Side-chain replacements in a nanobody designed against RelE

The target was the bacterial addiction module toxin RelE.

Target sequence: MGRIQVVMYREEDGSVPFLDWFDDLPEKAQDKCRVRLERLAALGHELRRPEADYLRDNIYELRVRLRNANYRMLYFFHGRAMAVLSHGVVKEHRVPPNEIDRAADRKRQFDRDPTRHTFAED

Starting nanobody: EVQLVESGGGVVQPGGSLRLSCVASRIVSRRGSRAWYRQTPGNQRDWLATIHFSGHTEYADSVKGRFTVSRDNAKNTVYLQMNSLRPEDTALYYCRDTKNDYWGQGTLVTVSS

Folding the sequences together gives this model.
Amino acid sequence: MGRIQVVMYREEDGSVPFLDWFDDLPEKAQDKCRVRLERLAALGHELRRPEADYLRDNIYELRVRLRNANYRMLYFFHGRAMAVLSHGVVKEHRVPPNEIDRAADRKRQFDRDPTRHTFAED
Amino acid sequence: EVQLVESGGGVVQPGGSLRLSCVASRIVSRRGSRAWYRQTPGNQRDWLATIHFSGHTEYADSVKGRFTVSRDNAKNTVYLQMNSLRPEDTALYYCRDTKNDYWGQGTLVTVSS
């Protein structure tokens, strides 16, 4: 059982959509997200409902609930050893289709040039 | 409703320094990343620097070592300290909120002898 590396998608201008979302969350929501991210790192493709689910176009979601808010962290795999966080959303019912499309476009960009699109804050 | 306002532009001699400011209105998240760009006529906007809420910074190679980005989160303000200015730094300088994709109107920097 090997851990997978969890990294964040980086735009060409150095911005990190996941961090822009994550940094704006309440501290308790951040803590729950960190726990879920550690679970993703430990389990990789084996992480299942209710913690994670497949959406479409090779995009997955991590699920976090805090009080009345439903947080979703959209991610995709790169090879067998890496999961890449695209961004987060807060949703009422389901992840909007356009947010899945944004993550899928990011996967296409990442696959073309992984080094350019990896946020390097070790 | 104005989201971002750049200021501090002006005319400066080569080798000089200038400090730009970008104040964000209340509708712009205090915790979003901020980026600086510049543009010359007929060209695309060039990315210069980005600063995250944590203070982590990234720079384009063209300005690394000469420009420093910083932020005052309490004032929802970011700064660009530009040192060792060259005529080719003459441009309109823009601030961007990367979370919501807001742009300011820009502030003009002219470097001439």

All structures and binding outcomes here were computed, and none was measured.

Round 1 put lysine in place of the binder's Arg31 in CDR1 and arginine in place of Ser54 in CDR2. Arg31 had rested against RelE's Asp23 and Asp24 and hydrogen-bonded to the Asp23 backbone, while Ser54 had no lasting contact. The way I see it, the pair was a predicted gain for binding, and the variant became the incumbent, the design to build on and beat. Lys31 kept the old contacts, and Arg54 formed a salt bridge with Asp23 despite lying near RelE's positive Arg34. That bridge was a plausible cause, though neither replacement was tested alone.

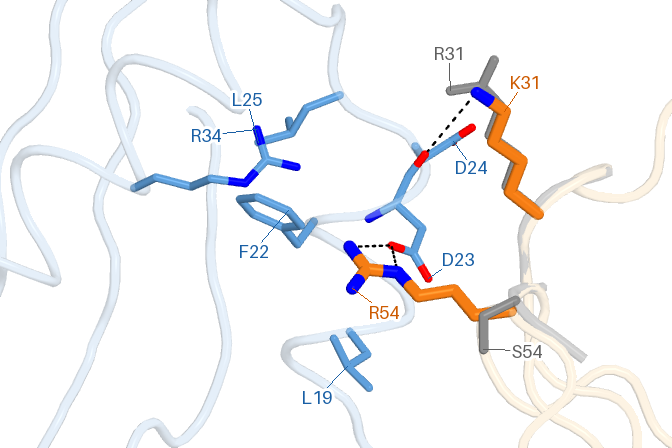
Lysine in place of Arg31 and arginine in place of Ser54 near RelE's Asp23, Asp24 and Arg34, with old side chains gray, new ones orange and target residues blue. Only one of the repeated predictions is pictured each time, with dashes for its possible hydrogen bonds; the description keeps to bonds found in a majority of the models.

Round 2 tried arginine in place of Lys99, a CDR3 residue that touched RelE's Asp20 and formed a salt bridge with Asp24. Of the two designs, the better predicted binder was the incumbent. Arg99 kept the bridge and lay against Asp24, but no longer met Asp20. Since the charge was unchanged, lysine's slimmer tip probably fitted these two acids better.

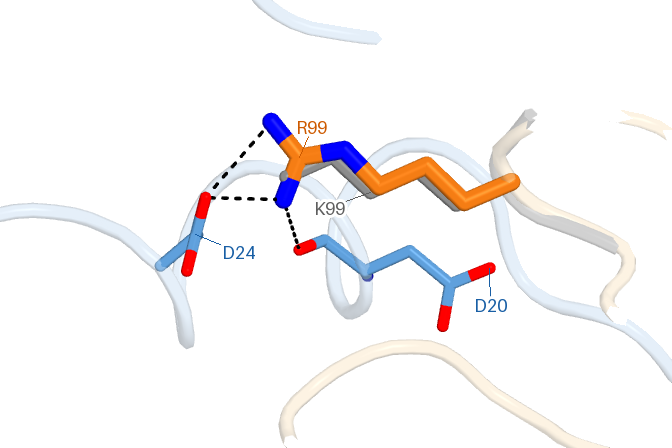
Arginine in place of Lys99, beside RelE's Asp20 and Asp24.

Round 3 put leucine in place of Phe53 in CDR2, whose ring leaned on RelE's Asp23. The binder bearing leucine was predicted to stick far worse than the incumbent. Leu53 still reached Asp23, but neighboring Arg54 stopped nestling against that residue. The flat ring may have supported the loop in a way that a branched side chain could not.

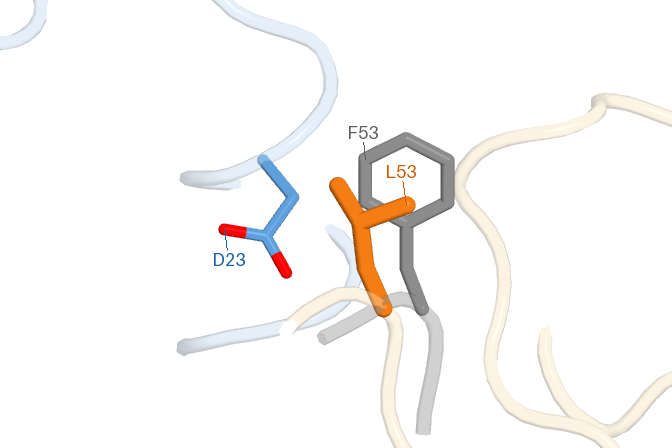
Leucine in place of Phe53, with RelE's Asp23.

In round 4, serine went in place of Thr50, a CDR2 residue that hydrogen-bonded to the backbone of RelE's Asp13 and touched Gly14. Following this replacement, the nanobody was expected to bind less tightly than the incumbent. Ser50 preserved both interactions, yet the binder's Phe53 lost its contact with RelE's Asp23. I suspect threonine's extra methyl group had helped position CDR2.

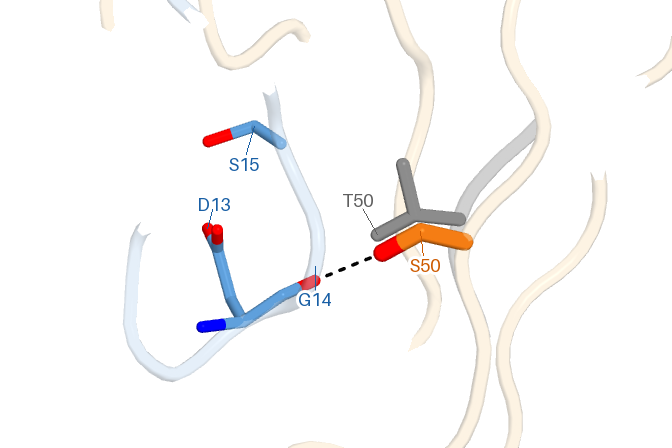
Serine in place of Thr50, alongside RelE's Asp13, Gly14 and Ser15.

Round 5 combined aspartate in place of Ser29 in CDR1 with isoleucine in place of Arg54. Ser29 had only grazed RelE's Asp24, whereas Arg54 had held the salt bridge to Asp23. As I read the prediction, this was a large loss for binding. No reliable bound structure emerged, so the new contacts were unknown. Adding a negative charge and removing a positive one beside two acids likely hurt, but the blame could not be divided.

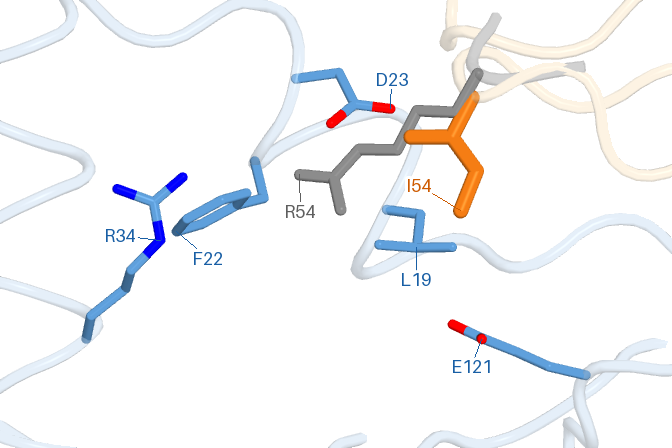
Isoleucine in place of Arg54, overlaid on the earlier design's pose near RelE's Leu19, Asp23 and Arg34.

Round 6 placed valine where the binder's Phe53 had rested on RelE's Asp23. Between variant and incumbent, the better computed binder was the incumbent by a wide margin. The variant's position on RelE was uncertain. Valine, short and nonpolar, presumably offered neither the ring's broad surface nor a polar group for the aspartate.

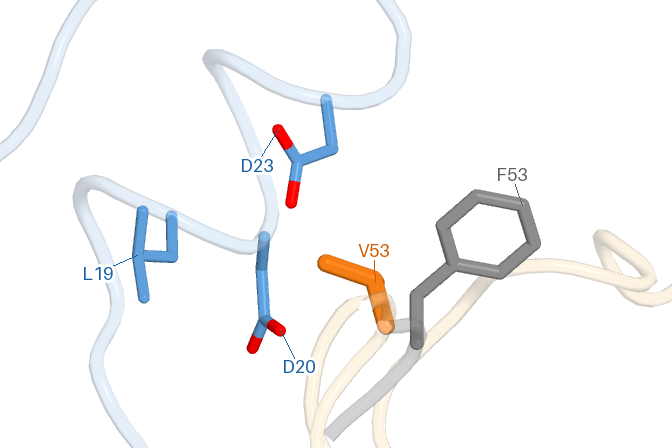
Valine in place of Phe53, near RelE's Leu19, Asp20 and Asp23.

Round 7 tested phenylalanine in place of Arg54, the binder's salt-bridge partner for RelE's Asp23. The nanobody carrying it was modelled as holding on much more weakly than the incumbent, and could not be placed on the target with confidence. With Arg54 changed alone this time, the result suggested that bulk was no substitute for a positive charge here.

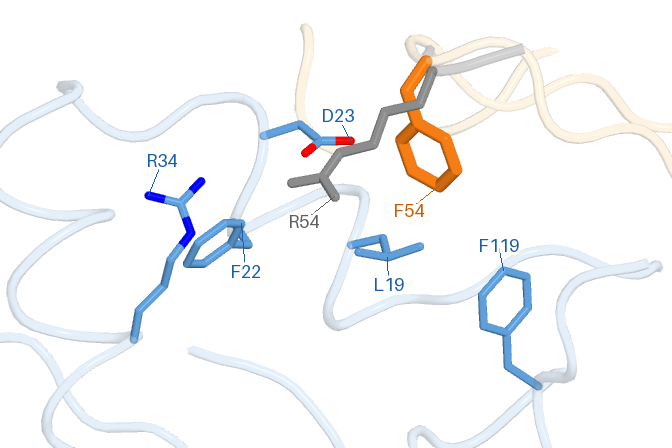
Phenylalanine in place of Arg54, superimposed on the earlier design's pose beside RelE's Leu19, Phe22 and Asp23.

Round 8 put asparagine in place of Gly32, a CDR1 residue that just brushed RelE's Asp20. After this change, binding was expected to be weaker than the incumbent's. Asn32 made no more of Asp20 than glycine had, and adjacent Lys31 stopped pressing against RelE's Asp23. A side chain here may have disturbed the residues around it.

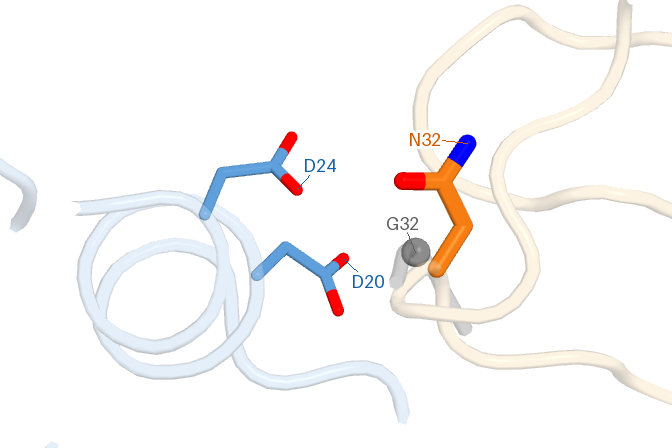
Asparagine in place of Gly32, with RelE's Asp20 and Asp24.

Round 9 brought tyrosine in place of Phe53, the CDR2 ring lying against RelE's Asp23. To my eye, this was a non-event for predicted binding, and the incumbent stayed. Tyr53 only skimmed Asp23 but did about as well, which hinted that an aromatic shape mattered more than the closeness of that contact.

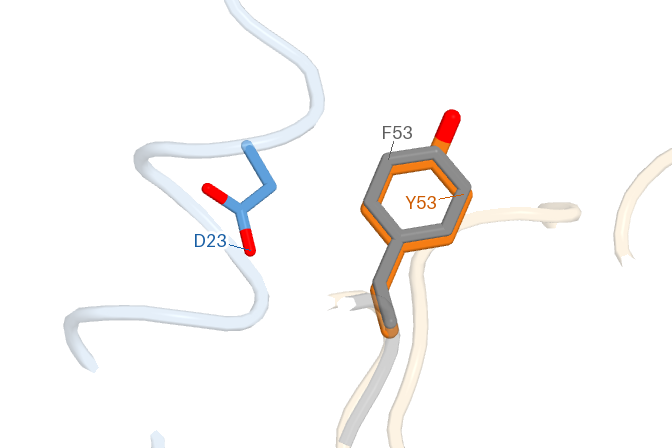
Tyrosine in place of Phe53, next to RelE's Asp23.

Round 10 put threonine in place of Phe53, again at the contact with RelE's Asp23. Of the pair, the incumbent was the stronger predicted binder. Thr53 touched Asp23 and hydrogen-bonded to it, but Lys31 lost its bond to the Asp23 backbone and Arg54 no longer lay snugly against that residue. The binder's His52 also traded contact with RelE's Val16 for Gly14. The new hydrogen bond may have partly repaid the missing ring, making the loss smaller than with leucine or valine.

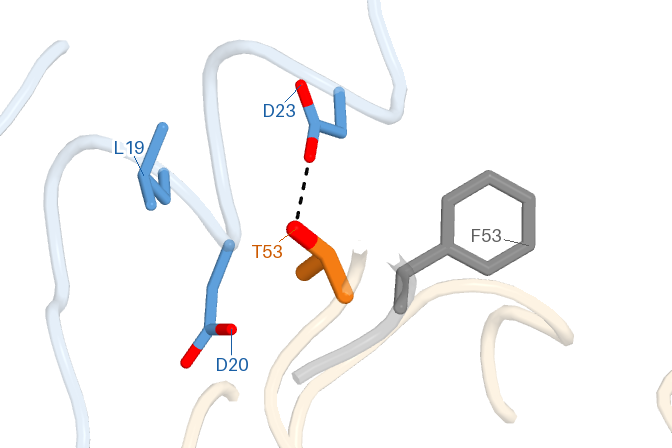
Threonine in place of Phe53, beside RelE's Leu19, Asp20 and Asp23.

In round 11, tryptophan went in place of Lys31, which lay along RelE's Asp23 and Asp24 and bonded to the Asp23 backbone. The binder bearing tryptophan was predicted to stick far less well than the incumbent. Its bound arrangement was too uncertain to read. A rigid, neutral indole probably suited this acidic patch less than flexible, positive lysine or arginine.

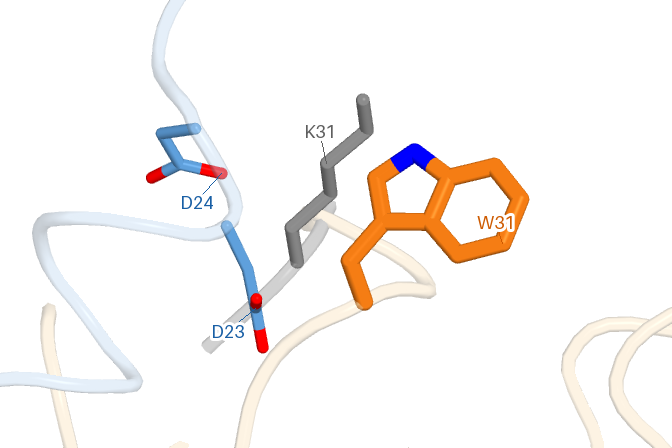
Tryptophan in place of Lys31, near RelE's Asp23 and Asp24.

Round 12 tried isoleucine in place of Phe53, the aromatic neighbor of RelE's Asp23. Following this replacement, the nanobody was expected to bind much less tightly than the incumbent. There was no trustworthy complex to inspect, but together with leucine and valine, the result implied that hydrophobicity alone could not stand in for the ring.

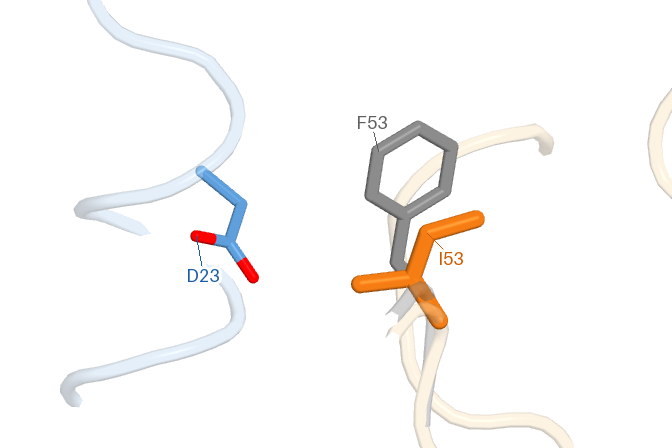
Isoleucine in place of Phe53, with RelE's Asp23.

Round 13 put tyrosine in place of His56, a CDR2 residue touching RelE's Phe119 and Glu121. In my view, this was a gain for predicted binding, and the variant became the incumbent. Tyr56 kept both contacts and reached RelE's Leu19, which the binder's Arg54 now touched too. The larger ring likely covered this partly hydrophobic surface more fully.

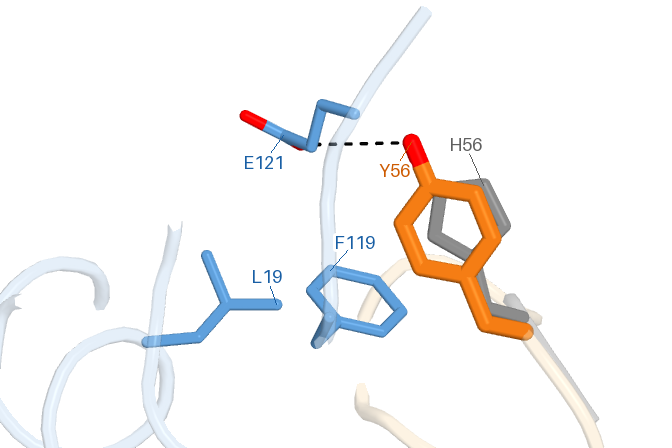
Tyrosine in place of His56, among RelE's Leu19, Phe119 and Glu121.

Round 14 tested arginine in place of Gly32, which had only a glancing contact with RelE's Asp20. Of the two, the better modelled binder was the incumbent. Arg32 formed a salt bridge with RelE's Asp24, but the binder's Lys99 lost its own bridge to Asp24 and its contact with Asp20, while Arg54 let go of Leu19. The new charge apparently competed for a partner already taken. Like asparagine, it cost contacts elsewhere.

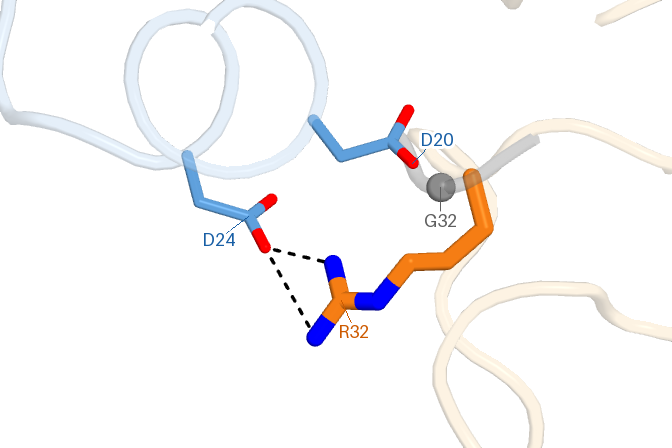
Arginine in place of Gly32, beside RelE's Asp20 and Asp24.

Round 15 put valine in place of Tyr56, whose ring spanned RelE's Leu19, Phe119 and Glu121. The binder with valine was predicted to hold the target far worse than the incumbent. Val56 retained only Phe119, probably because it was too short to cover the surface that histidine or tyrosine had reached.

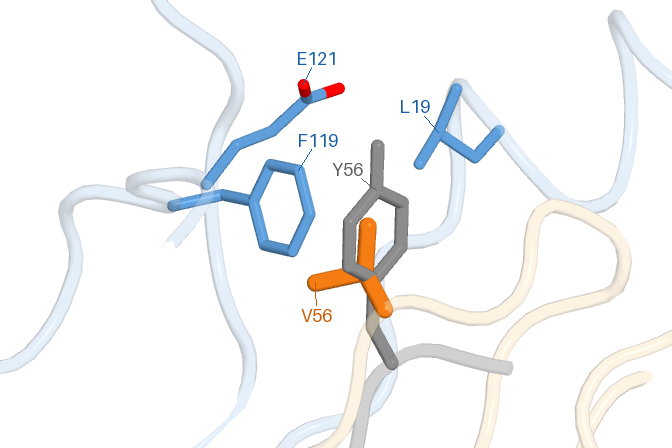
Valine in place of Tyr56, near RelE's Leu19, Phe119 and Glu121.

Round 16 brought leucine in place of His52, a CDR2 residue that hydrogen-bonded to the backbone of RelE's Gly14 and touched Ser15 and Val16. With this replacement, the nanobody was expected to bind far more tightly, and it became the incumbent. Leu52 gave up the hydrogen bond and settled against Val16 and Phe119. Elsewhere, the binder's Thr50 met RelE's Ser15, Arg54 reached Glu121, and Lys99 bonded to the Asp20 backbone. Arg54 eased off Asp23 while keeping its salt bridge, and Tyr56 lost Leu19. Matching a nonpolar side chain to two nonpolar partners, along with these adjustments, seemed to outweigh the losses.

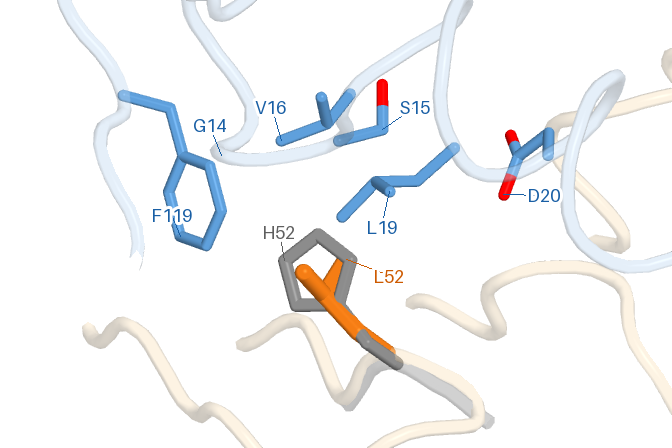
Leucine in place of His52, with RelE's Gly14, Ser15, Val16 and Phe119.

The best design overall carried Lys31, Leu52, Arg54 and Tyr56. It was predicted to bind far better than the starting nanobody, and its interface was modelled with confidence.

Final sequence: EVQLVESGGGVVQPGGSLRLSCVASRIVSRKGSRAWYRQTPGNQRDWLATILFRGYTEYADSVKGRFTVSRDNAKNTVYLQMNSLRPEDTALYYCRDTKNDYWGQGTLVTVSS

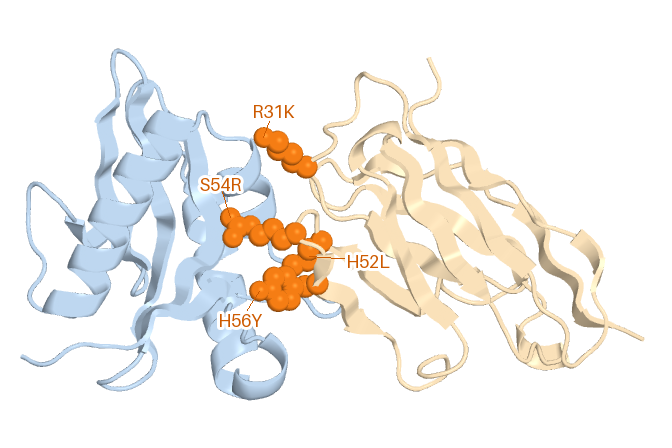
The whole final complex, with RelE pale blue, the nanobody pale orange and the side chains that differ from the start as orange spheres.

Taken together, the predictions favored positive side chains facing RelE's acids: Lys31 along Asp23 and Asp24, Arg54 bridging Asp23 and Glu121, and lysine over arginine at position 99, beside Asp20 and Asp24. Around the target's Val16 and Phe119 they favored nonpolar coverage, from leucine at binder position 52 and tyrosine at 56. They also preferred an aromatic ring at 53, threonine at 50 and glycine at 32.

Other binder residues contributed contacts but were never varied. Tyr37, Trp47 and Arg96 held RelE's Asp13, Ser33 and Thr98 hydrogen-bonded to its Asp20, and Glu58 paired with its Arg10. The changes to avoid, by these predictions, were hydrophobic residues at binder positions 31 or 54, aliphatic substitutes for the rings at 53 or 56, and side chains at 32 that disturbed existing contacts, even when they brought a salt bridge of their own.